The target is an IPExxxVDY family protein from Flavobacterium.

Target sequence: MAVHKLHLEEFDEIDYQLIAIHSTLEDYRLAYYINQNLPINLKKGNCNIQISNKEGETQFTRFVFEDSKDISWNLVQNQNDVFVPSQNSNQGLFAESNNKFSTKIYLIPEFKKVDYFLKIENGEVKIDVAKITNSIKKIDRVSTVYAVEVEKIKSKNNLIF

Starting minibinder sequence: NLTEFDKLEQAFRKELRKYAAKGEIDEEYIEDEELLGYMILEEQNNGESIEEVVEEVVKELKQ

Modelled complex:
């Protein structure tokens, strides 16, 4: 008769941890060094994250790993460029070489200074977020690493992938 | 002083050059740092050798 309301609420609330990373490393280098400092093996995922808005459409590369406890790990960049047509499109012959300008699209616009997010879909499995952040902080050219309060993010739909 | 990542980059370029020398791929791929980085991650993640990873990538590039 009674549905297990607690069970449903636990599925709906927080089923992942989100870690923000500030780094000048290229995404593949960051993934490589994360693999050396944590017991995971990120590799380039087959599917990119697609985001579209008024600026245009872009894709975000993700690096993925699913461990033996069914915990899913995703490293994603927070920003990417999109090219838009030049506003002075009457340039004639130069239009094809000069008619594009880039702008940035952010996965989570509230965090424009964040370079990468590490999303850990651990469900009810306990993980030591502090140990994870401390391990990532050891990577050269990683300046700042911290856990994000996911419930306060307005753009959470961009993290469904 | 070369990092382990840089040494792997050099090893992957060396293997790619074999295919470029046979005309199987364009030489521009040897200098594609993103491609090299993705191949390094594939080698890091499993028991595949550098040769196996490059063979798979070359196969995809020919398409």
């Amino acid at each position: 008769m009674a549905v297990h309301k607690l069970h449903l609420e636990e599925f709906d609330e927080i089923d992942y941890q989100l870690i923000a990373i500030h780094s000048t490393l290229e995404d593949y280098r960051l993934a490589y060094y994360i693999n050396q400092n944590l017991p995971i093996n990120l590799k380039k995922g087959n599917c990119n994250i697609q985001i579209s808005n008024k600026e245009g459409e872009t894709q975000f590369t993700r690096f993925v790993f699913e461990d033996s406890k069914d915990i899913s790990w995703n490293l994603v960049q927070n920003q990417n460029d999109v090219f838009v047509p030049s506003q002075n499109s009457n340039q004639g012959l130069f239009a094809e070489s000069n008619n594009k300008f880039s702008t940035k699209i952010y996965l989570i616009p509230e965090f424009k200074k964040v370079d990468y997010f590490l999303k850990i879909e651990n469900g009810e499995v306990k993980i030591d977020v502090a140990k994870i952040t401390n391990s990532i902080k050891k990577i050269d050219r990683v300046s700042t690493v911290y856990a994000v309060e996911v419930e306060k993010i307005k753009s959470k739909n961009n993290l469904i992938f | 002083n070369l990092t382990e990542f840089d040494k792997l980059e050099q090893a992957f370029r060396k293997e790619l050059r074999k295919y470029a020398a046979k005309g199987e791929i364009d030489e521009e791929y040897i200098e594609d740092e993103e491609l090299l980085g993705y191949m390094i991650l594939e080698e890091q993640n499993n028991g595949e050798s550098i040769e196996e990873v490059v063979e798979e990538v070359v196969k995809e590039l020919k398409q």

All structures and binding effects here are computed rather than measured, and they may be mistaken.

The first variant combines D6T and L41M. The binder's Asp6, in helix 1, forms a salt bridge with target Arg29, and its Leu41, in helix 3, packs against target Tyr28, Ala31, Tyr32 and Phe63. Predicted binding is greatly reduced, and no reliable pose emerges. Either the lost charge pair or a poor fit of the flexible methionine could be responsible.

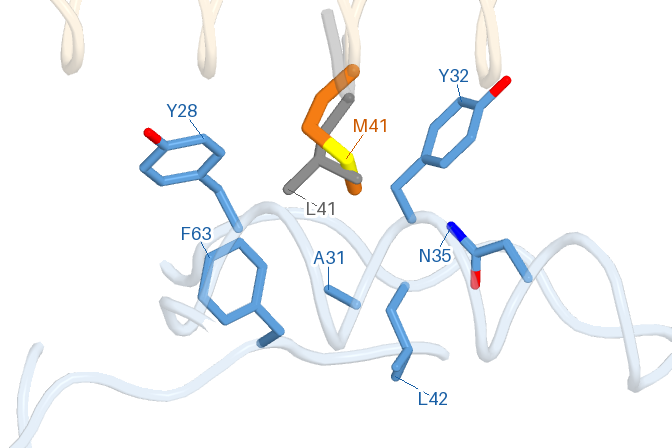
L41M, with the old side chain in gray, the new one in orange, and target residues including Tyr28, Ala31, Tyr32 and Phe63 in blue. These views use one predicted model apiece and draw its polar contacts as dashes; the text counts only contacts that most of the models share.

The next variant pairs F5V with L41W. In the binder's helix 1, Phe5 lies against target Tyr28, Arg29 and Tyr32, sharing both tyrosines with Leu41. The pair is expected to reduce affinity sharply, and the binder cannot be placed with confidence. Valine may cover too little of this surface, while tryptophan may crowd the leucine's site.

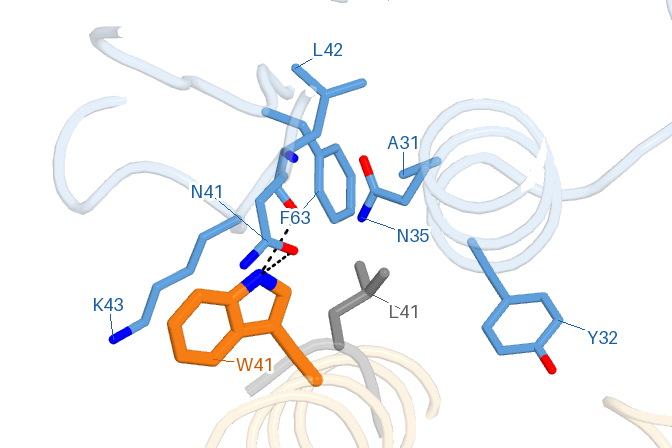
L41W with target Ala31, Tyr32, Lys43 and Phe63.

E4I and L41F change the binder's Glu4, which only grazes target Tyr32 and Gln36, and again Leu41. Predicted binding falls steeply, leaving no dependable pose. Since Glu4 is peripheral, the rigid ring at position 41 is the likelier cause, though neither mutation is tested alone.

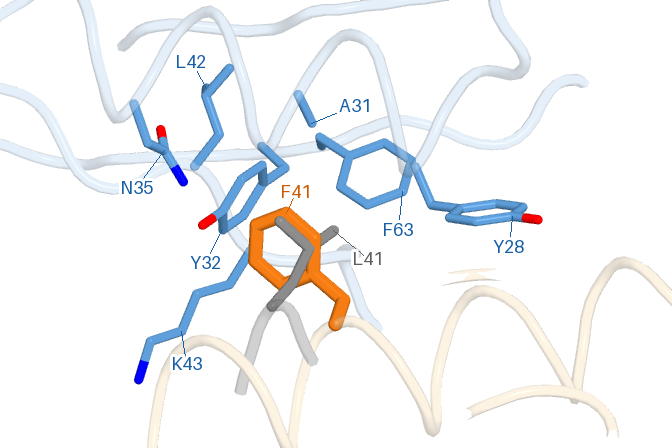
L41F with target Tyr28, Ala31, Tyr32 and Phe63.

E33D and N45Y both lie in helix 3. The binder's Glu33 brushes target Tyr28, while its Asn45 rests on target Asn41 and hydrogen-bonds to the backbone of target Leu42. Predicted binding is improved, and this variant becomes the running best.

Asp33 remains marginal, but Tyr45 gives up the hydrogen bond and packs against target Asn41, Lys43 and Phe65. Binder Leu41 also reaches Lys43, while binder Gln44 loses a hydrogen bond to the backbone of target Tyr32. The gain plausibly comes from the new ring covering Phe65 and the nonpolar stem of the lysine.

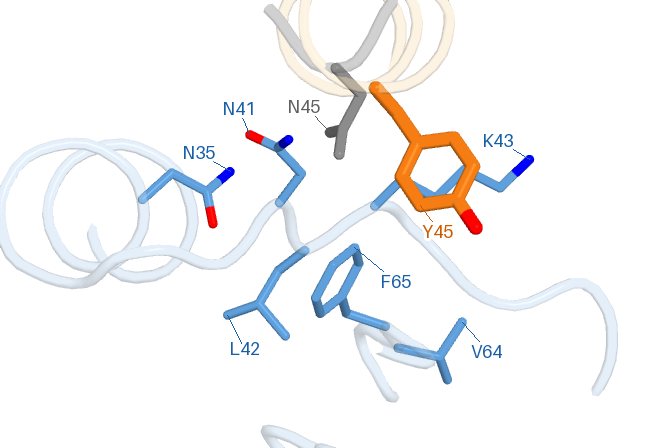
N45Y with target Asn41, Leu42, Lys43 and Phe65.

Y45E alone replaces that ring on target Asn41, Lys43 and Phe65 with a charged side chain. It is expected to reduce affinity substantially. Glu45 touches and hydrogen-bonds to Asn41, but loses Lys43 and Phe65 and forms no salt bridge with the lysine. The polar contact apparently cannot replace the packing.

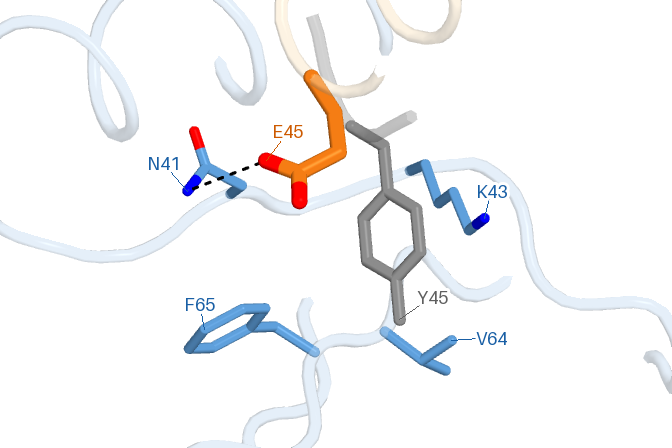
Y45E with target Asn41, Lys43 and Phe65.

L41A trims the binder leucine that now contacts target Tyr28, Ala31, Tyr32, Lys43 and Phe63. Predicted binding is much reduced, with no trustworthy pose. This single mutation shows that the leucine matters in the model, probably because a methyl group leaves its largely hydrophobic site unfilled.

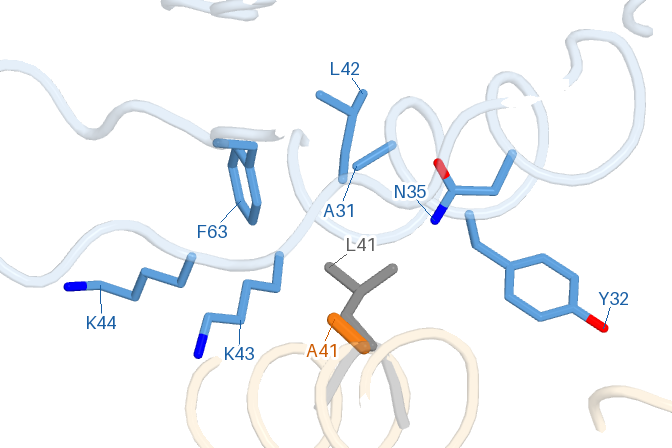
L41A laid onto the earlier design's pose, with target Ala31, Tyr32, Lys43 and Phe63.

Y38L and L41H alter the same leucine and, a helical turn away, the binder's Tyr38, which packs against target Tyr28, Lys44 and Phe63. Expected affinity drops sharply, and the pose becomes uncertain. A polar histidine probably suits the leucine's site poorly, and the effect of Y38L cannot be separated from it.

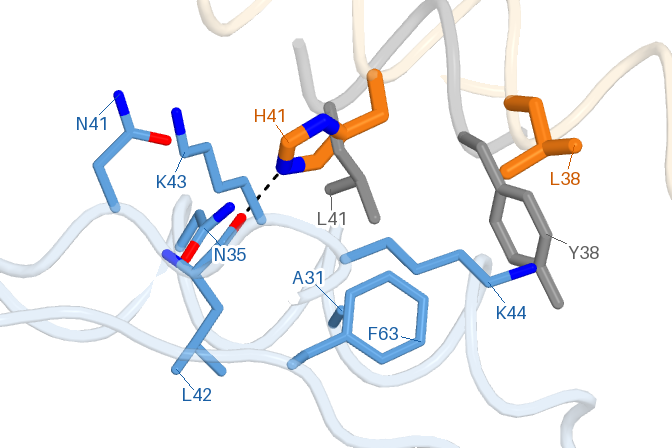
L41H and Y38L with target Ala31, Lys43, Lys44 and Phe63.

F5Y adds a hydroxyl to the binder ring lying against target Tyr28, Arg29 and Tyr32. The mutation is expected to enhance affinity, and it joins E33D and N45Y in the running best. Tyr5 touches the same residues and shows no new hydrogen bond, so the contacts do not explain the gain.

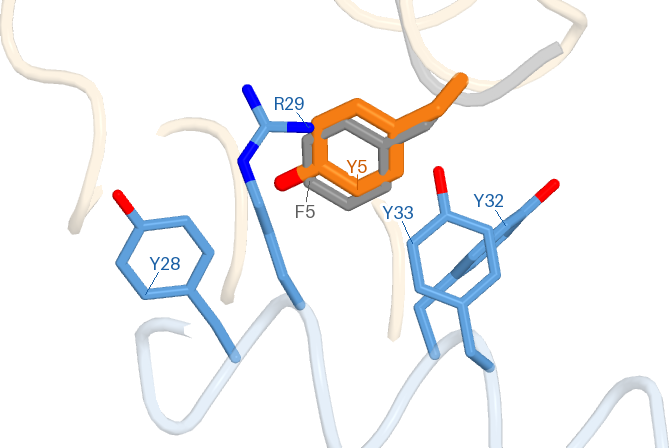
F5Y with target Tyr28, Arg29, Tyr32 and Tyr33.

L8F and Y45W enlarge the binder's Leu8, which rests on target Tyr32, and its Tyr45, on target Asn41, Lys43 and Phe65. Predicted binding is greatly reduced. Neither new ring keeps a steady contact, and salt bridges from binder Glu9 and Glu42 to target Arg29 and Lys43, respectively, disappear. Binder Asp6 pairs with Arg29 instead, but binder Glu34 comes close to the like-charged target Asp27. The added bulk may push the binder into a poorer position.

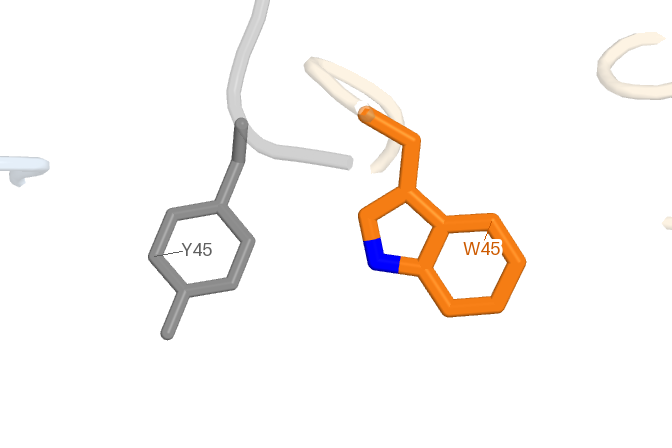
Y45W with the old binder laid onto the new pose, where no target residue is close enough to be drawn.

D32S and D33E change the binder's Asp32, a loop residue with no stable target contact, and its Asp33, which skims target Tyr28. Predicted binding is essentially unchanged, and the running best stands. Neither new residue engages the target. Binder Tyr38 loses its packing, perhaps offset by new hydrogen bonds from binder Glu4 to target Tyr32 and Gln36. That glutamate can return to position 33 here also suggests that N45Y drove the earlier gain.

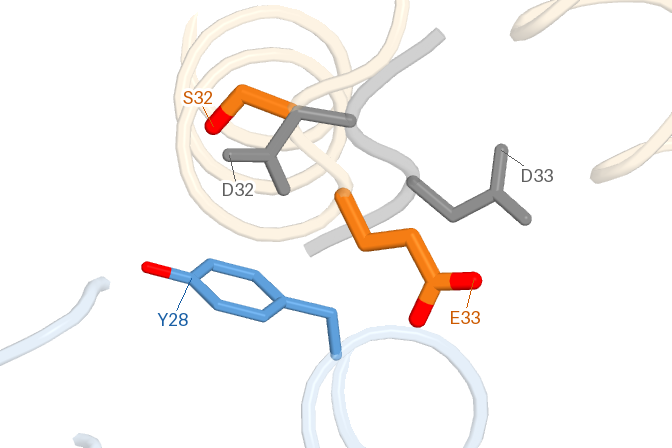
D33E and D32S with target Tyr28.

G37S and Y38R are neighbors in helix 3, where the binder's Gly37 hardly meets target Tyr28 and its Tyr38 contacts target Tyr28, Lys44 and Phe63. A large loss of affinity is predicted. Ser37 packs on Tyr28, but Arg38 finds no lasting partner, and binder Glu34 leaves Tyr28. Arginine may be unwelcome near the positive Lys44, or the serine may disturb a close approach of the helix.

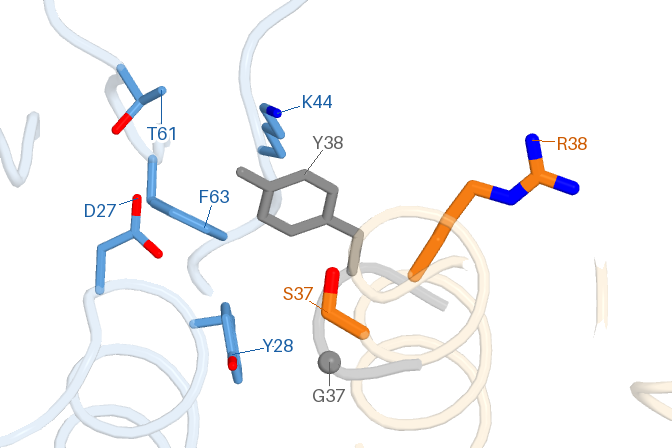
Y38R and G37S with target Asp27, Tyr28, Lys44 and Phe63.

E9D and Q44Y shorten the binder's Glu9, salt-bridged to target Arg29, and enlarge its Gln44, which packs on target Tyr32. Together they are expected to reduce affinity severely. Both positions lose steady contact, although binder Asp6 takes over the bridge to Arg29. Aspartate may be too short at position 9, and tyrosine too bulky at 44.

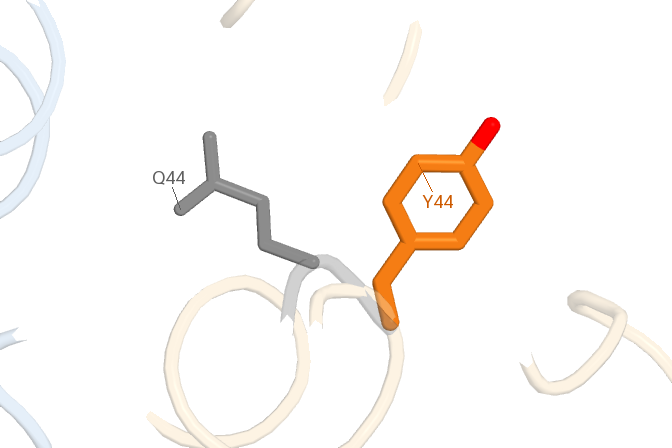
Q44Y with the old binder laid onto the new pose, where no target residue lies near enough to be drawn.

D33A and Y45N remove the binder's light touch on target Tyr28 and its ring on target Asn41, Lys43 and Phe65. Predicted binding is far weaker, and no convincing pose is found. Lost packing at position 45 is the likelier cause, though the starting design held a pose with asparagine there, so the explanation is incomplete.

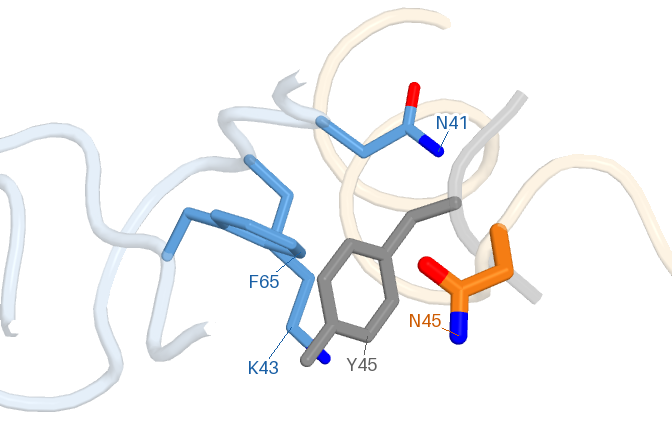
Y45N laid onto the earlier design's pose, with target Asn41, Lys43 and Phe65.

Y5H alone changes the binder ring against target Tyr28, Arg29 and Tyr32. Predicted binding is strongly reduced, and the binder has no reliable placement. Histidine is also aromatic, but it is smaller and more polar, and probably covers this surface less well than phenylalanine or tyrosine.

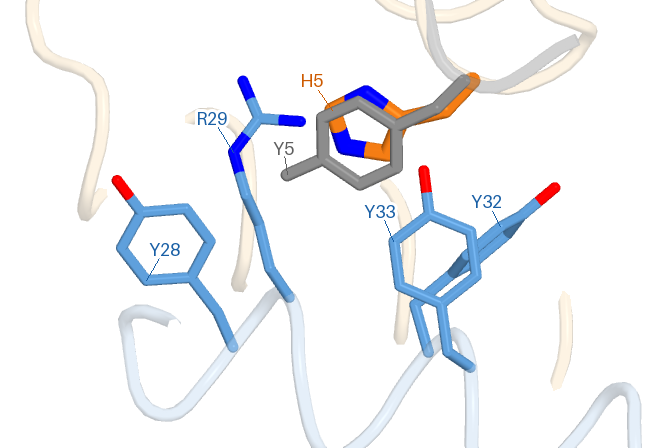
Y5H laid onto the earlier design's pose, with target Tyr28, Arg29, Tyr32 and Tyr33.

Y5W and Y38S enlarge that same ring and remove the binder's Tyr38 from target Tyr28, Lys44 and Phe63. The combination is expected to reduce affinity greatly. Trp5 keeps the old contacts and adds packing and a backbone hydrogen bond with target Tyr33. However, Ser38 only grazes Tyr28, and binder Glu9 loses its bridge to target Arg29. These losses may outweigh the added contact, and tryptophan's own effect remains unknown.

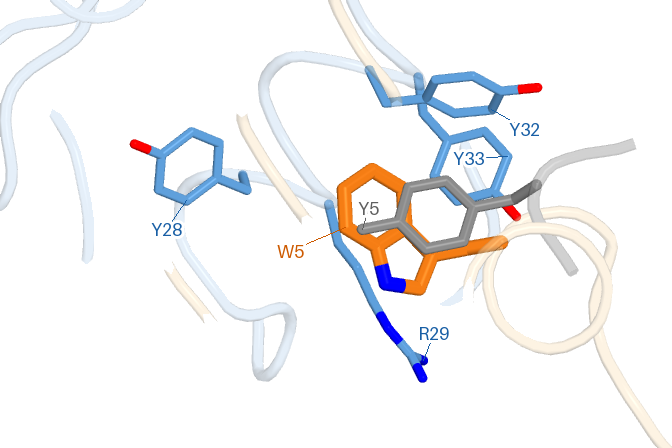
Y5W with target Tyr28, Arg29, Tyr32 and Tyr33.

E34R and Y45T replace the binder's Glu34, which packs on target Tyr28, and its Tyr45, on target Asn41, Lys43 and Phe65. Predicted binding stays about level, so neither mutation is kept. Arg34 retains Tyr28 and forms a salt bridge with target Asp27, while Thr45 holds Asn41 and Lys43 but loses Phe65. The new charge pair may compensate for lost contacts, which include binder Glu42's bridge to Lys43.

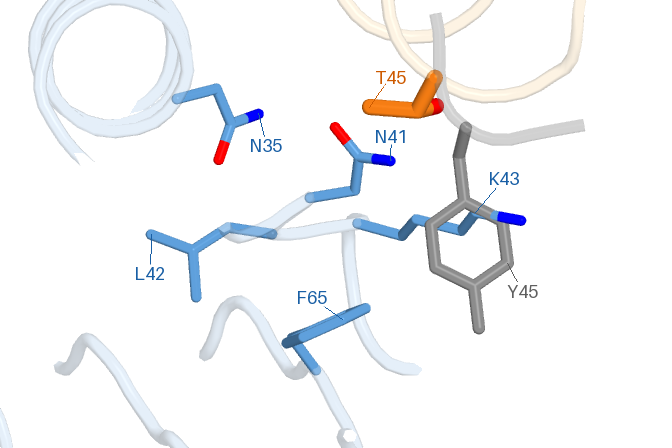
Y45T with target Asn41, Lys43 and Phe65.

The best design overall carries F5Y, E33D and N45Y. Its predicted binding is greatly improved over the start, and its interface is modelled with confidence.

Final sequence: NLTEYDKLEQAFRKELRKYAAKGEIDEEYIEDDELLGYMILEEQYNGESIEEVVEEVVKELKQ

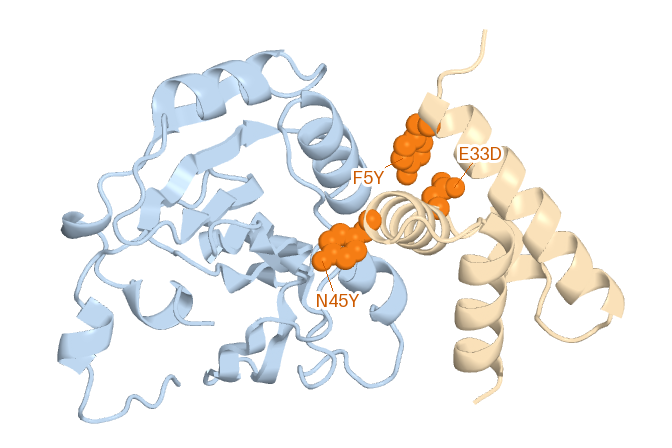
The final complex, with the target in pale blue, the binder in pale orange and the side chains that differ from the start as orange spheres.

The predictions favor a binder that covers the target's helical Tyr28 and Tyr32 and the nearby strand residues Phe63 and Phe65. Binder position 41 prefers leucine: alanine alone is very costly, and methionine, phenylalanine, tryptophan and histidine all fare poorly alongside other mutations. Position 5 favors tyrosine over phenylalanine, with histidine far behind. Position 45 favors tyrosine against target Lys43 and Phe65 and disfavors glutamate, though threonine is tolerated together with Arg34.

Tyr38 is worth keeping on weaker evidence, since it is never mutated alone and one variant loses its contacts without penalty. Around this core, binder Leu8, Ile40 and Gln44 pack on target Tyr32, and binder Glu9 and Glu42 complement target Arg29 and Lys43. The predictions caution against shrinking the central side chains, trading their packing for polar groups, or assuming that a larger ring will fit better.